# Side-chain changes in a minibinder against a Microbacterium DUF3263 protein

An arginine stands out on one helix of the target, a DUF3263 domain-containing protein from Microbacterium. Its long side chain offers a binder both a hydrocarbon stem to lean on and a charged tip to pair with.

Target sequence: MITPDDDFGLPDDRARQLLAFAAAHPNLARAEEGIRRELGLTPARYHQLLRRLIDTQQALDIDPMLTHRLRRTRDEAQAELARRLGTAH

Starting minibinder, 63 residues: SPVIDEYMRAEHPTIEQAESILERVGEALAAAQEAGDDELARQLIDTMKTVAWHIALKREGQQ

Predicted starting complex, target first:
């Protein structure tokens, strides 16, 4: 069985961990030292997983308000990236 | 890819370090696309999106 690339998902307890960390630390920049200690991940890996997770129904089911807030940050990041690459839209 | 490995292993990247990585990922992506290396280009695009996201969150925290 092959999972399509756009069907990202995590075990429920892991998804809850990632979202709970973000919920407990509204200023993630100041919390990055805790990511390794509390989640066992590098900051890069955490952010890779979190960015993918918030695009899922799984994340909406767990914490809809946080997920919508993080999606706004994702949209702003995508817009800035597009300006940087000269493909502004 | 050396720039992907660098980012993925960074323990406490600053905004400045993350922006440097983003620029170099963009350069590597252009090279991979010109070379027709679709798998590497895919990995670099995913990394680029993650780094841009990471920077945006850091900037939100510095308002």
């Amino acid at each position: 069985m092959i999972t399509p690339d756009d069907d990202f998902g995590l075990p429920d307890d892991r998804a809850r961990q990632l979202l709970a960390f973000a919920a407990a630390h509204p200023n993630l920049a100041r919390a990055e030292e805790g990511i390794r200690r509390e989640l066992g991940l590098t900051p890069a890996r955490y952010h890779q997983l979190l960015r993918r997770l918030i695009d899922t129904q799984q994340a909406l089911d767990i914490d809809p308000m946080l997920t919508h807030r993080l999606r706004r940050t994702r949209d702003e990041a995508q817009a800035e990236l597009a300006r940087r690459l000269g493909t502004a839209h | 890819s050396p720039v992907i490995d660098e980012y993925m292993r960074a323990e406490h990247p600053t905004i400045e370090q993350a922006e440097s990585i983003l620029e170099r990922v963009g350069e590597a992506l252009a090279a991979a696309q010109e070379a027709g290396d679709d798998e590497l280009a895919r990995q670099l695009i995913d990394t680029m999106k993650t780094v841009a996201w990471h920077i945006a969150l850091k900037r939100e925290g510095q308002q």

All structures and binding effects described here came from computed models of the complex, not from measurement.

That arginine, Arg51, initially met Asp46, Lys49, Thr50 and Trp53 on the binder's third helix. Further along this helix, His54 and Lys58 engaged the target's Glu32. Each variant was made from, and compared with, the best design so far.

## Thr50Asp + His54Glu

Predicted binding was far weaker with these two acidic changes in the third helix. Asp50 formed a salt bridge with target Arg51, where threonine had made a hydrogen bond, but lost contact with target His47. Glu54 replaced a hydrogen bond to target Glu32 with a close approach of like charges. Either change could have contributed, and neither was kept.

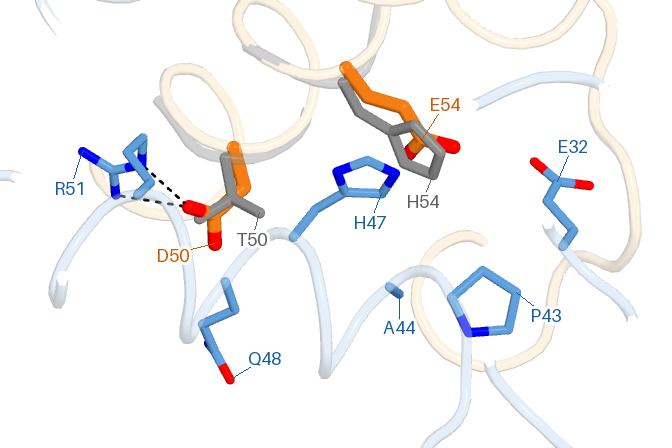
Thr50Asp + His54Glu near target Glu32, His47, Gln48 and Arg51, with old side chains gray, new ones orange and target residues blue. The close-ups each come from a single predicted structure, whose polar contacts are dashed; the text follows the consensus of the predictions, so the two can differ.

## Tyr7His + Leu22Phe

This pair was computed to be strongly unfavorable. In the first helix, His7 only grazed target Ala44, on which tyrosine had rested. In the second, Phe22 kept leucine's contacts with target Leu81 and Arg84. The binder's His54 and Lys58 lost their bonds to target Glu32, suggesting a wider disturbance. The starting design was retained.

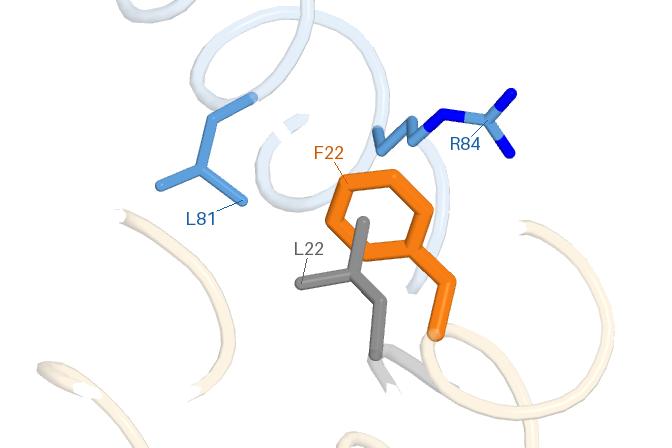
Leu22Phe beside target Leu81 and Arg84.

## Ala18Leu + Val25Ala

Together, these second-helix changes were predicted to boost binding. Neither position made lasting contact with the target before or after, and some contacts elsewhere disappeared, including the salt bridge from binder Glu11 to target Arg36. The contacts therefore did not explain the gain, although altered packing within the binder might. Both changes were carried forward.

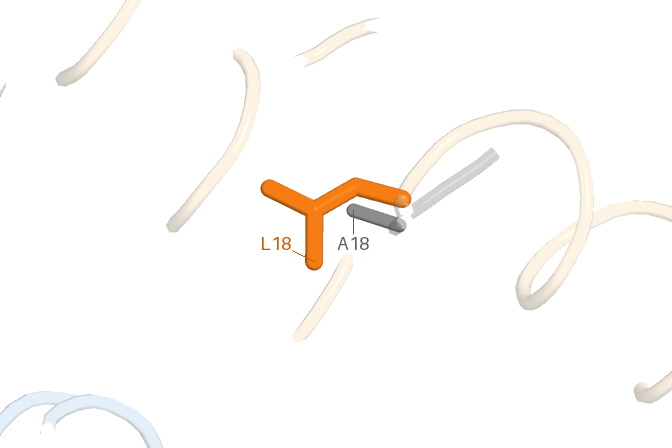
Ala18Leu, with no target residue near enough to be drawn.

## Trp53Phe

Predicted binding improved with a smaller aromatic ring at this third-helix position. Phenylalanine gave up tryptophan's contacts with target His47 and Leu70 but stayed among Leu50, Arg51, Ile54, Thr73 and Arg74. The binder's Glu11 also regained its salt bridge. A pocket lined by aliphatic groups and arginine stems may accommodate the compact ring more easily. With Phe53, this variant became the best design so far.

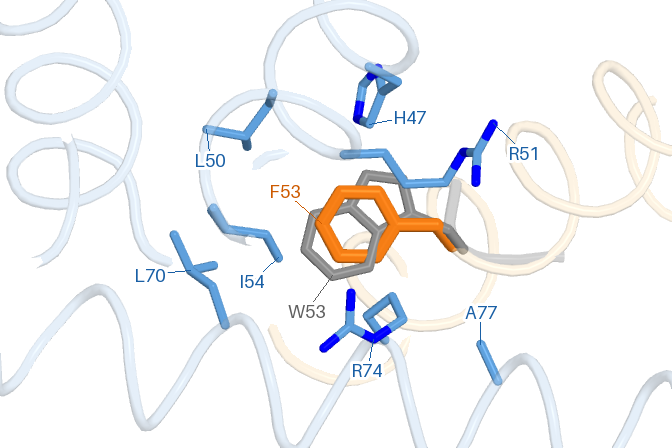
Trp53Phe among target His47, Leu50, Arg51, Ile54, Leu70 and Arg74.

## Glu11Gln

Neutralizing this loop residue left predicted binding essentially unchanged. The salt bridge to target Arg36 vanished, and glutamine only brushed target Glu32 and Pro43. New salt bridges, from binder Asp46 and Glu60 to target Arg52 and Arg69 respectively, may have compensated. Glu11 stayed.

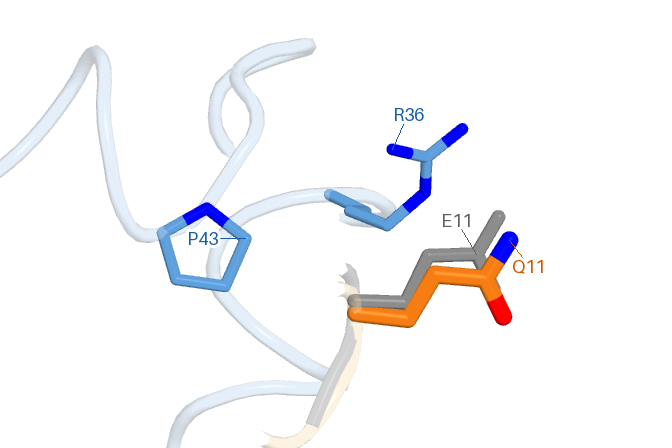
Glu11Gln near target Arg36 and Pro43.

## His54Lys

The predicted effect of lysine here was negative. Histidine had hydrogen-bonded to target Glu32 while lying against Pro43 and His47. Lysine kept the His47 contact and formed a salt bridge with Glu32, but Pro43 was released and the binder's Lys58 lost its own bridge to Glu32. The new charge pair may simply have displaced an existing one, and it was not adopted.

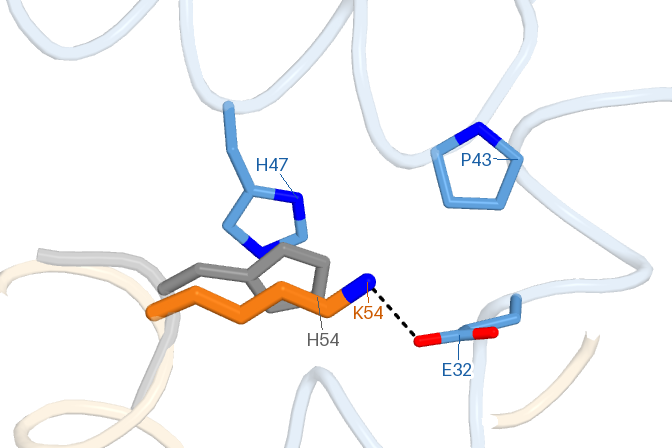
His54Lys with target Glu32, Pro43 and His47.

## Leu57Met

Methionine at this third-helix position made little difference to predicted binding. It retained leucine's contact with target Thr73 and exchanged target Leu28 for His47 and Leu70, apparently an even trade between nonpolar side chains. Leu57 remained.

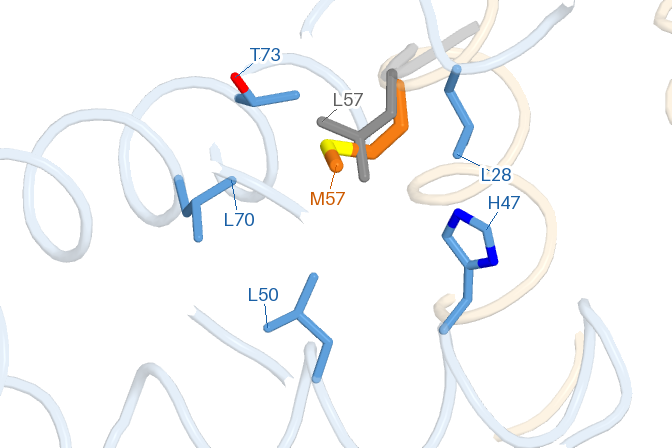
Leu57Met among target Leu28, His47, Leu70 and Thr73.

## Pro13Phe

This loop change was computed to be about neutral. Proline had scarcely reached target Glu32, whereas Phe13 made a backbone hydrogen bond to it and rested on target Pro43. The neighboring binder residue His12 lost contact with target Glu33, perhaps offsetting those additions. Proline was kept.

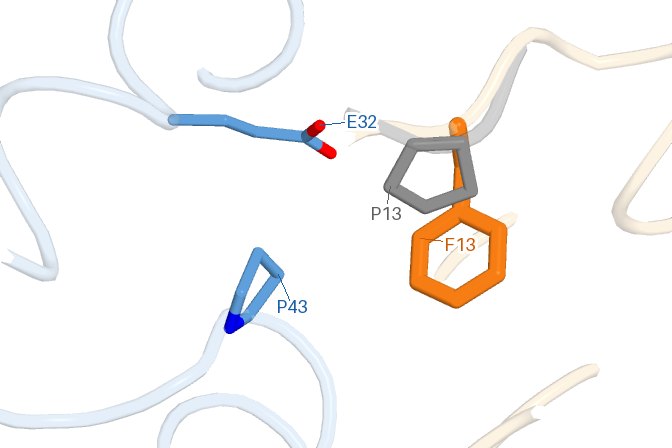
Pro13Phe beside target Glu32 and Pro43.

## His54Leu

Leucine was predicted to diminish binding. It still touched target His47, but its nonpolar side chain could not hydrogen-bond to target Glu32, and the Pro43 contact disappeared too. A purely hydrocarbon group may suit this partly polar patch poorly. The design kept His54.

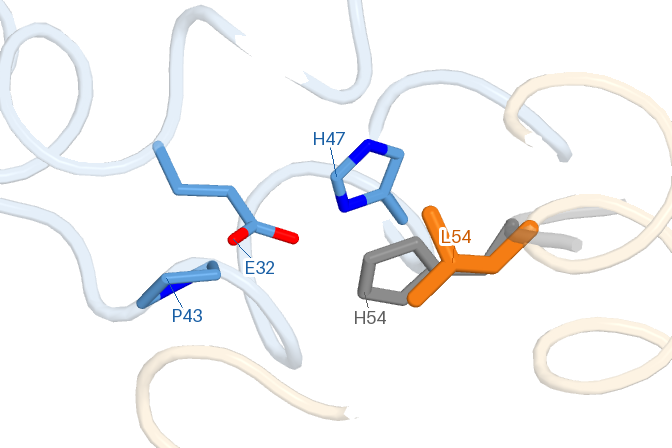
His54Leu facing target Glu32, Pro43 and His47.

## Met48Arg

Predicted binding held roughly steady with arginine at this third-helix position. Like methionine, it lay against target Leu81 and Leu85, presumably through its hydrocarbon stem, which can let a long charged residue stand in for a nonpolar one. The change was not carried forward.

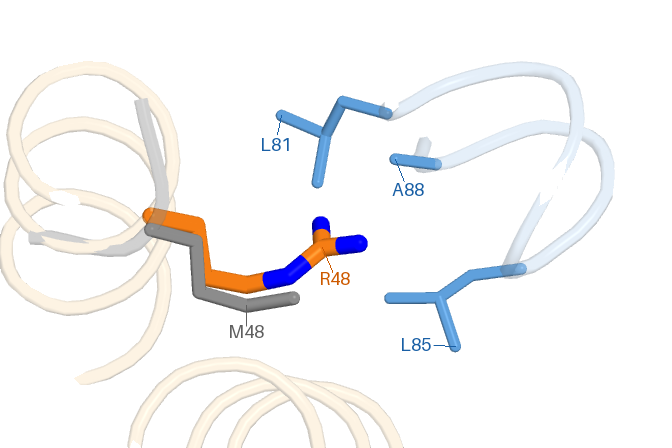
Met48Arg near target Leu81, Leu85 and Ala88.

## Glu19Ile + Phe53Tyr

The combined predicted effect was negligible. In the second helix, Ile19 gave up glutamate's salt bridge to target Arg84. Tyr53 kept most of the pocket contacts, losing target Ile54 but adding a hydrogen bond to the backbone of target Leu70. The changes could have been individually neutral or could have cancelled, and neither was retained.

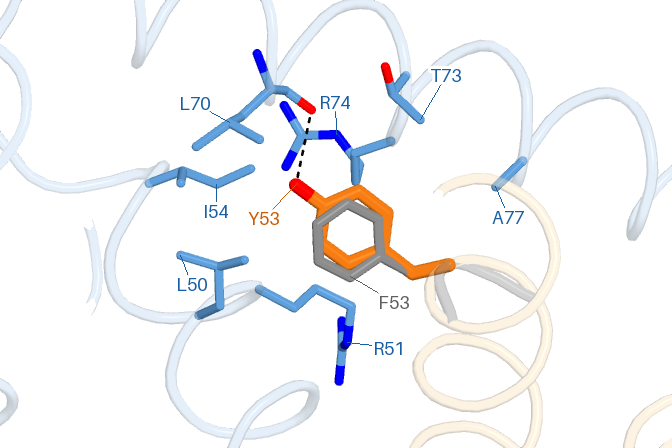
Phe53Tyr among target Leu50, Arg51, Ile54, Leu70, Thr73 and Arg74.

## Thr50Phe + Phe53Gln

Predicted binding was sharply reduced in this variant. Phe50 lacked threonine's hydrogen bond to target Arg51 and its contact with His47. Gln53 still reached target Arg51 and Arg74, but no longer Leu50, Ile54 or Thr73. The binder's Asp46 also lost its bridge to Arg51. A poorly filled pocket and a looser hold on that arginine were both plausible causes, and the pair was discarded.

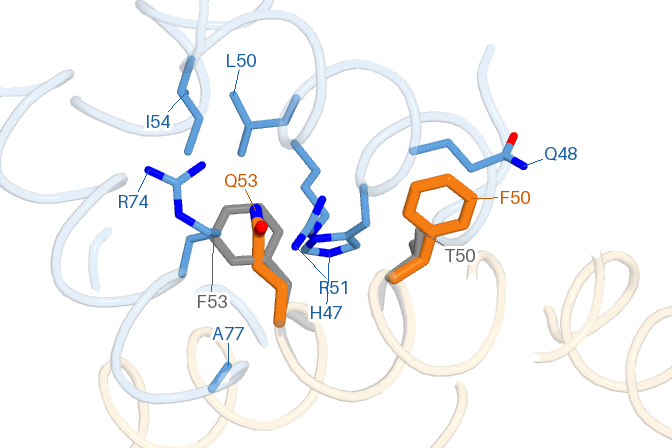
Thr50Phe + Phe53Gln near target His47, Gln48, Leu50, Arg51, Ile54 and Arg74.

## Glu19Asp

Shortening this acidic side chain left predicted binding much as it was. Aspartate preserved the salt bridge with target Arg84, whose flexibility probably accommodated the shorter reach. Glu19 stayed in place.

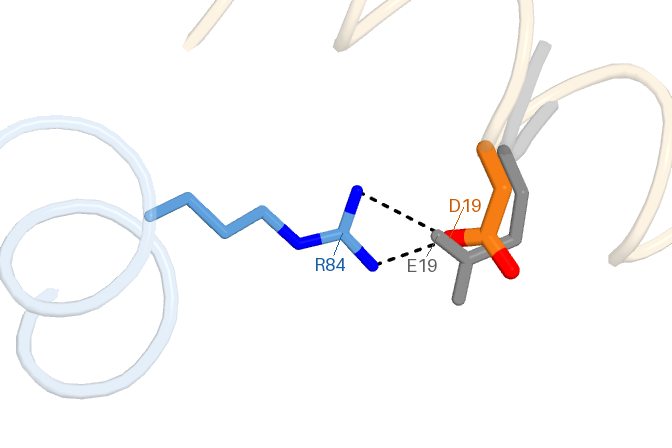
Glu19Asp opposite target Arg84.

## Tyr7Trp + Pro13Tyr

These two enlargements had a strongly negative predicted effect. Trp7 added target Gln48 to the existing Ala44 contact, and Tyr13 gained a backbone hydrogen bond to target Glu32. Meanwhile, binder His12 and His54 parted from target Glu33 and Pro43, respectively. The extra bulk may have unsettled this region, although the contacts did not account for so large a loss. Both changes were dropped.

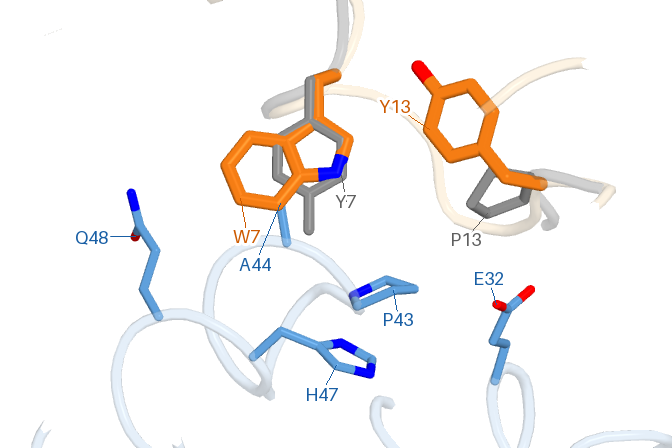
Tyr7Trp + Pro13Tyr near target Glu32, Pro43, Ala44 and Gln48.

## His54Glu

On its own, this change left predicted binding about the same. Glu54 kept contact with target His47, lost Pro43 and sat near the like-charged Glu32. A new hydrogen bond from binder His12 to Glu32 may have compensated. The result suggested that the earlier loss with Thr50Asp + His54Glu arose from Asp50 or the combination, although the surrounding design had since changed. Histidine was retained.

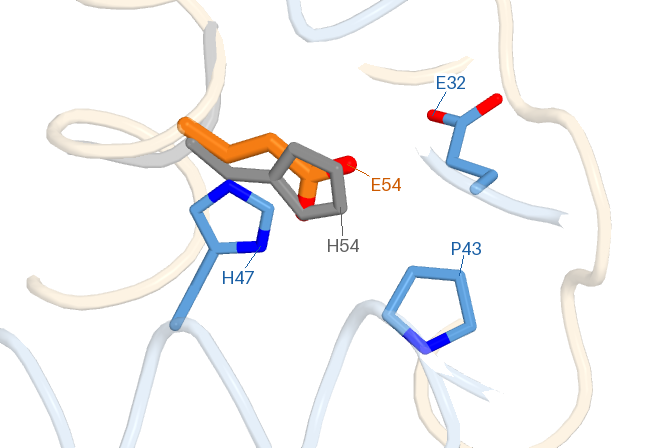
His54Glu beside target Glu32, Pro43 and His47.

## Met8Glu + Ala10Lys

Adding these opposite charges was computed to be roughly neutral. In the first helix, Glu8 largely withdrew from target Ala44, against which methionine had lain. In the loop, Lys10 only skimmed target Pro43, as alanine had. The methionine contact seemed dispensable in this combination, but neither change was adopted.

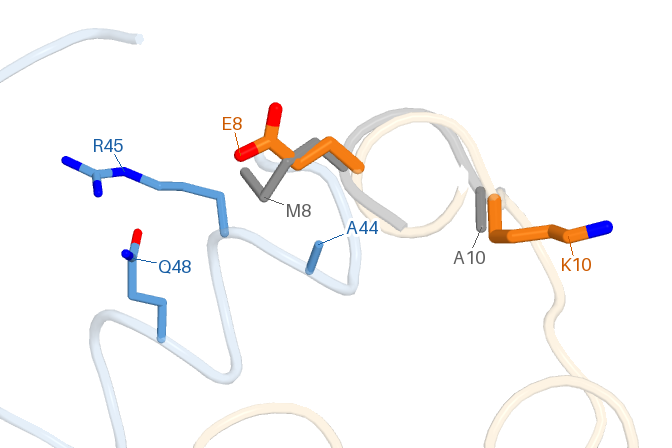
Met8Glu + Ala10Lys near target Ala44, Arg45 and Gln48.

## Ser20Asn + Phe53Trp

Predicted binding was weaker with this pair. Position 20, in the second helix, had no persistent target contact with either side chain. Tryptophan recovered its contacts with target His47 and Leu70 and hydrogen-bonded to the His47 backbone. The loss despite these additions agreed with the isolated Trp53Phe result, though Asn20 could have contributed. The best design so far stood.

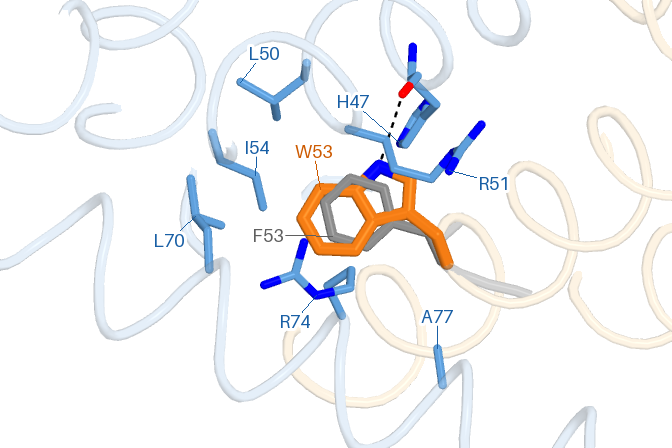
Phe53Trp among target His47, Leu50, Arg51, Ile54, Leu70 and Arg74.

## Glu11Ser

Serine in this loop had no appreciable predicted effect. The salt bridge to target Arg36 dwindled to a glancing contact, while binder Asp46 gained a bridge to target Arg52. As with glutamine, the loop's charge pair appeared replaceable. The change was not kept.

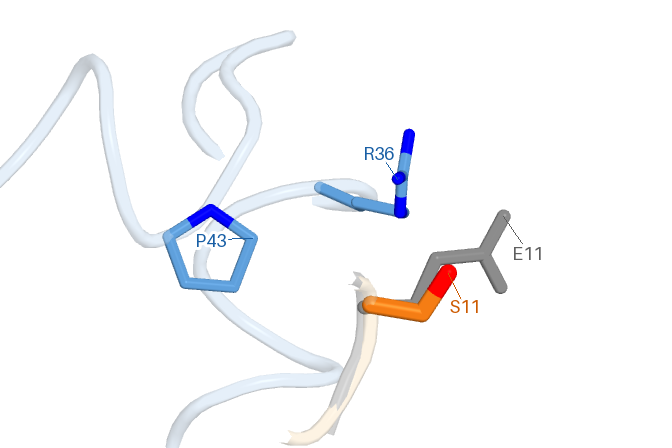
Glu11Ser near target Arg36 and Pro43.

## Pro13Ile + Lys58Arg

Predicted binding was nearly unchanged by this pair. Ile13, like proline, hardly met target Glu32. Arg58 preserved lysine's salt bridge to that glutamate, as its positive charge allowed, and added contact with target Ala29. Neither change was taken up.

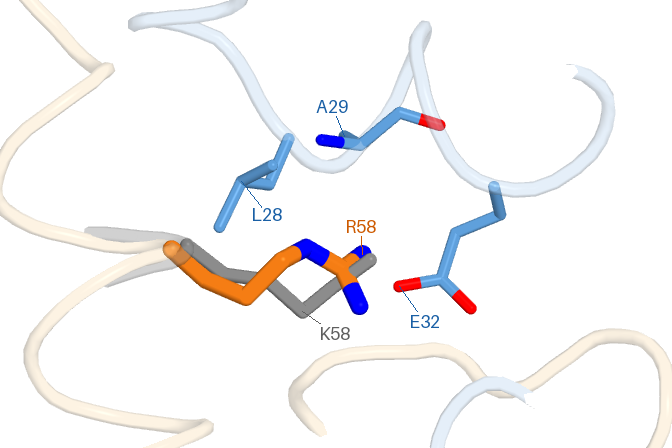
Lys58Arg beside target Leu28, Ala29 and Glu32.

## Ala18Leu + Val25Ala + Trp53Phe

The best design overall carried these three changes. Its interface was modelled with confidence, and its predicted binding was far stronger than that of the starting design.

Final sequence: SPVIDEYMRAEHPTIEQLESILERAGEALAAAQEAGDDELARQLIDTMKTVAFHIALKREGQQ

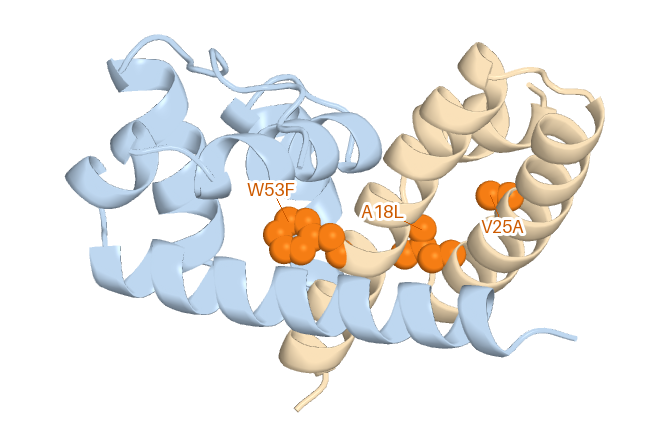
The final complex, with the target pale blue, the binder pale orange and the side chains of Ala18Leu + Val25Ala + Trp53Phe as orange spheres.

The predictions favored an interface carried by the binder's third helix, with a compact aromatic ring at position 53 against target Leu50, Arg51, Ile54, Thr73 and Arg74. Phenylalanine was preferred to tryptophan, and tyrosine was tolerated in a paired change. Around this ring, binder Asp46 and Thr50 offered an acid and a small hydroxyl group to target Arg51, while His54 and a positive residue at 58 engaged target Glu32. Binder positions 48 and 57 accepted alternative side chains with ample hydrocarbon surface. Away from the interface, Leu18 and Ala25 were favored as a pair.

The predictions argued against lysine or leucine at binder position 54, although glutamate was tolerated. They also disfavored every pair that replaced the binder's Thr50 or Tyr7, including the one that put glutamine in the aromatic pocket. Neither residue was changed alone, so preserving them is a precaution. Extra contacts were an unreliable guide: at this target's central pocket, the better predicted fit came from the ring that touched less.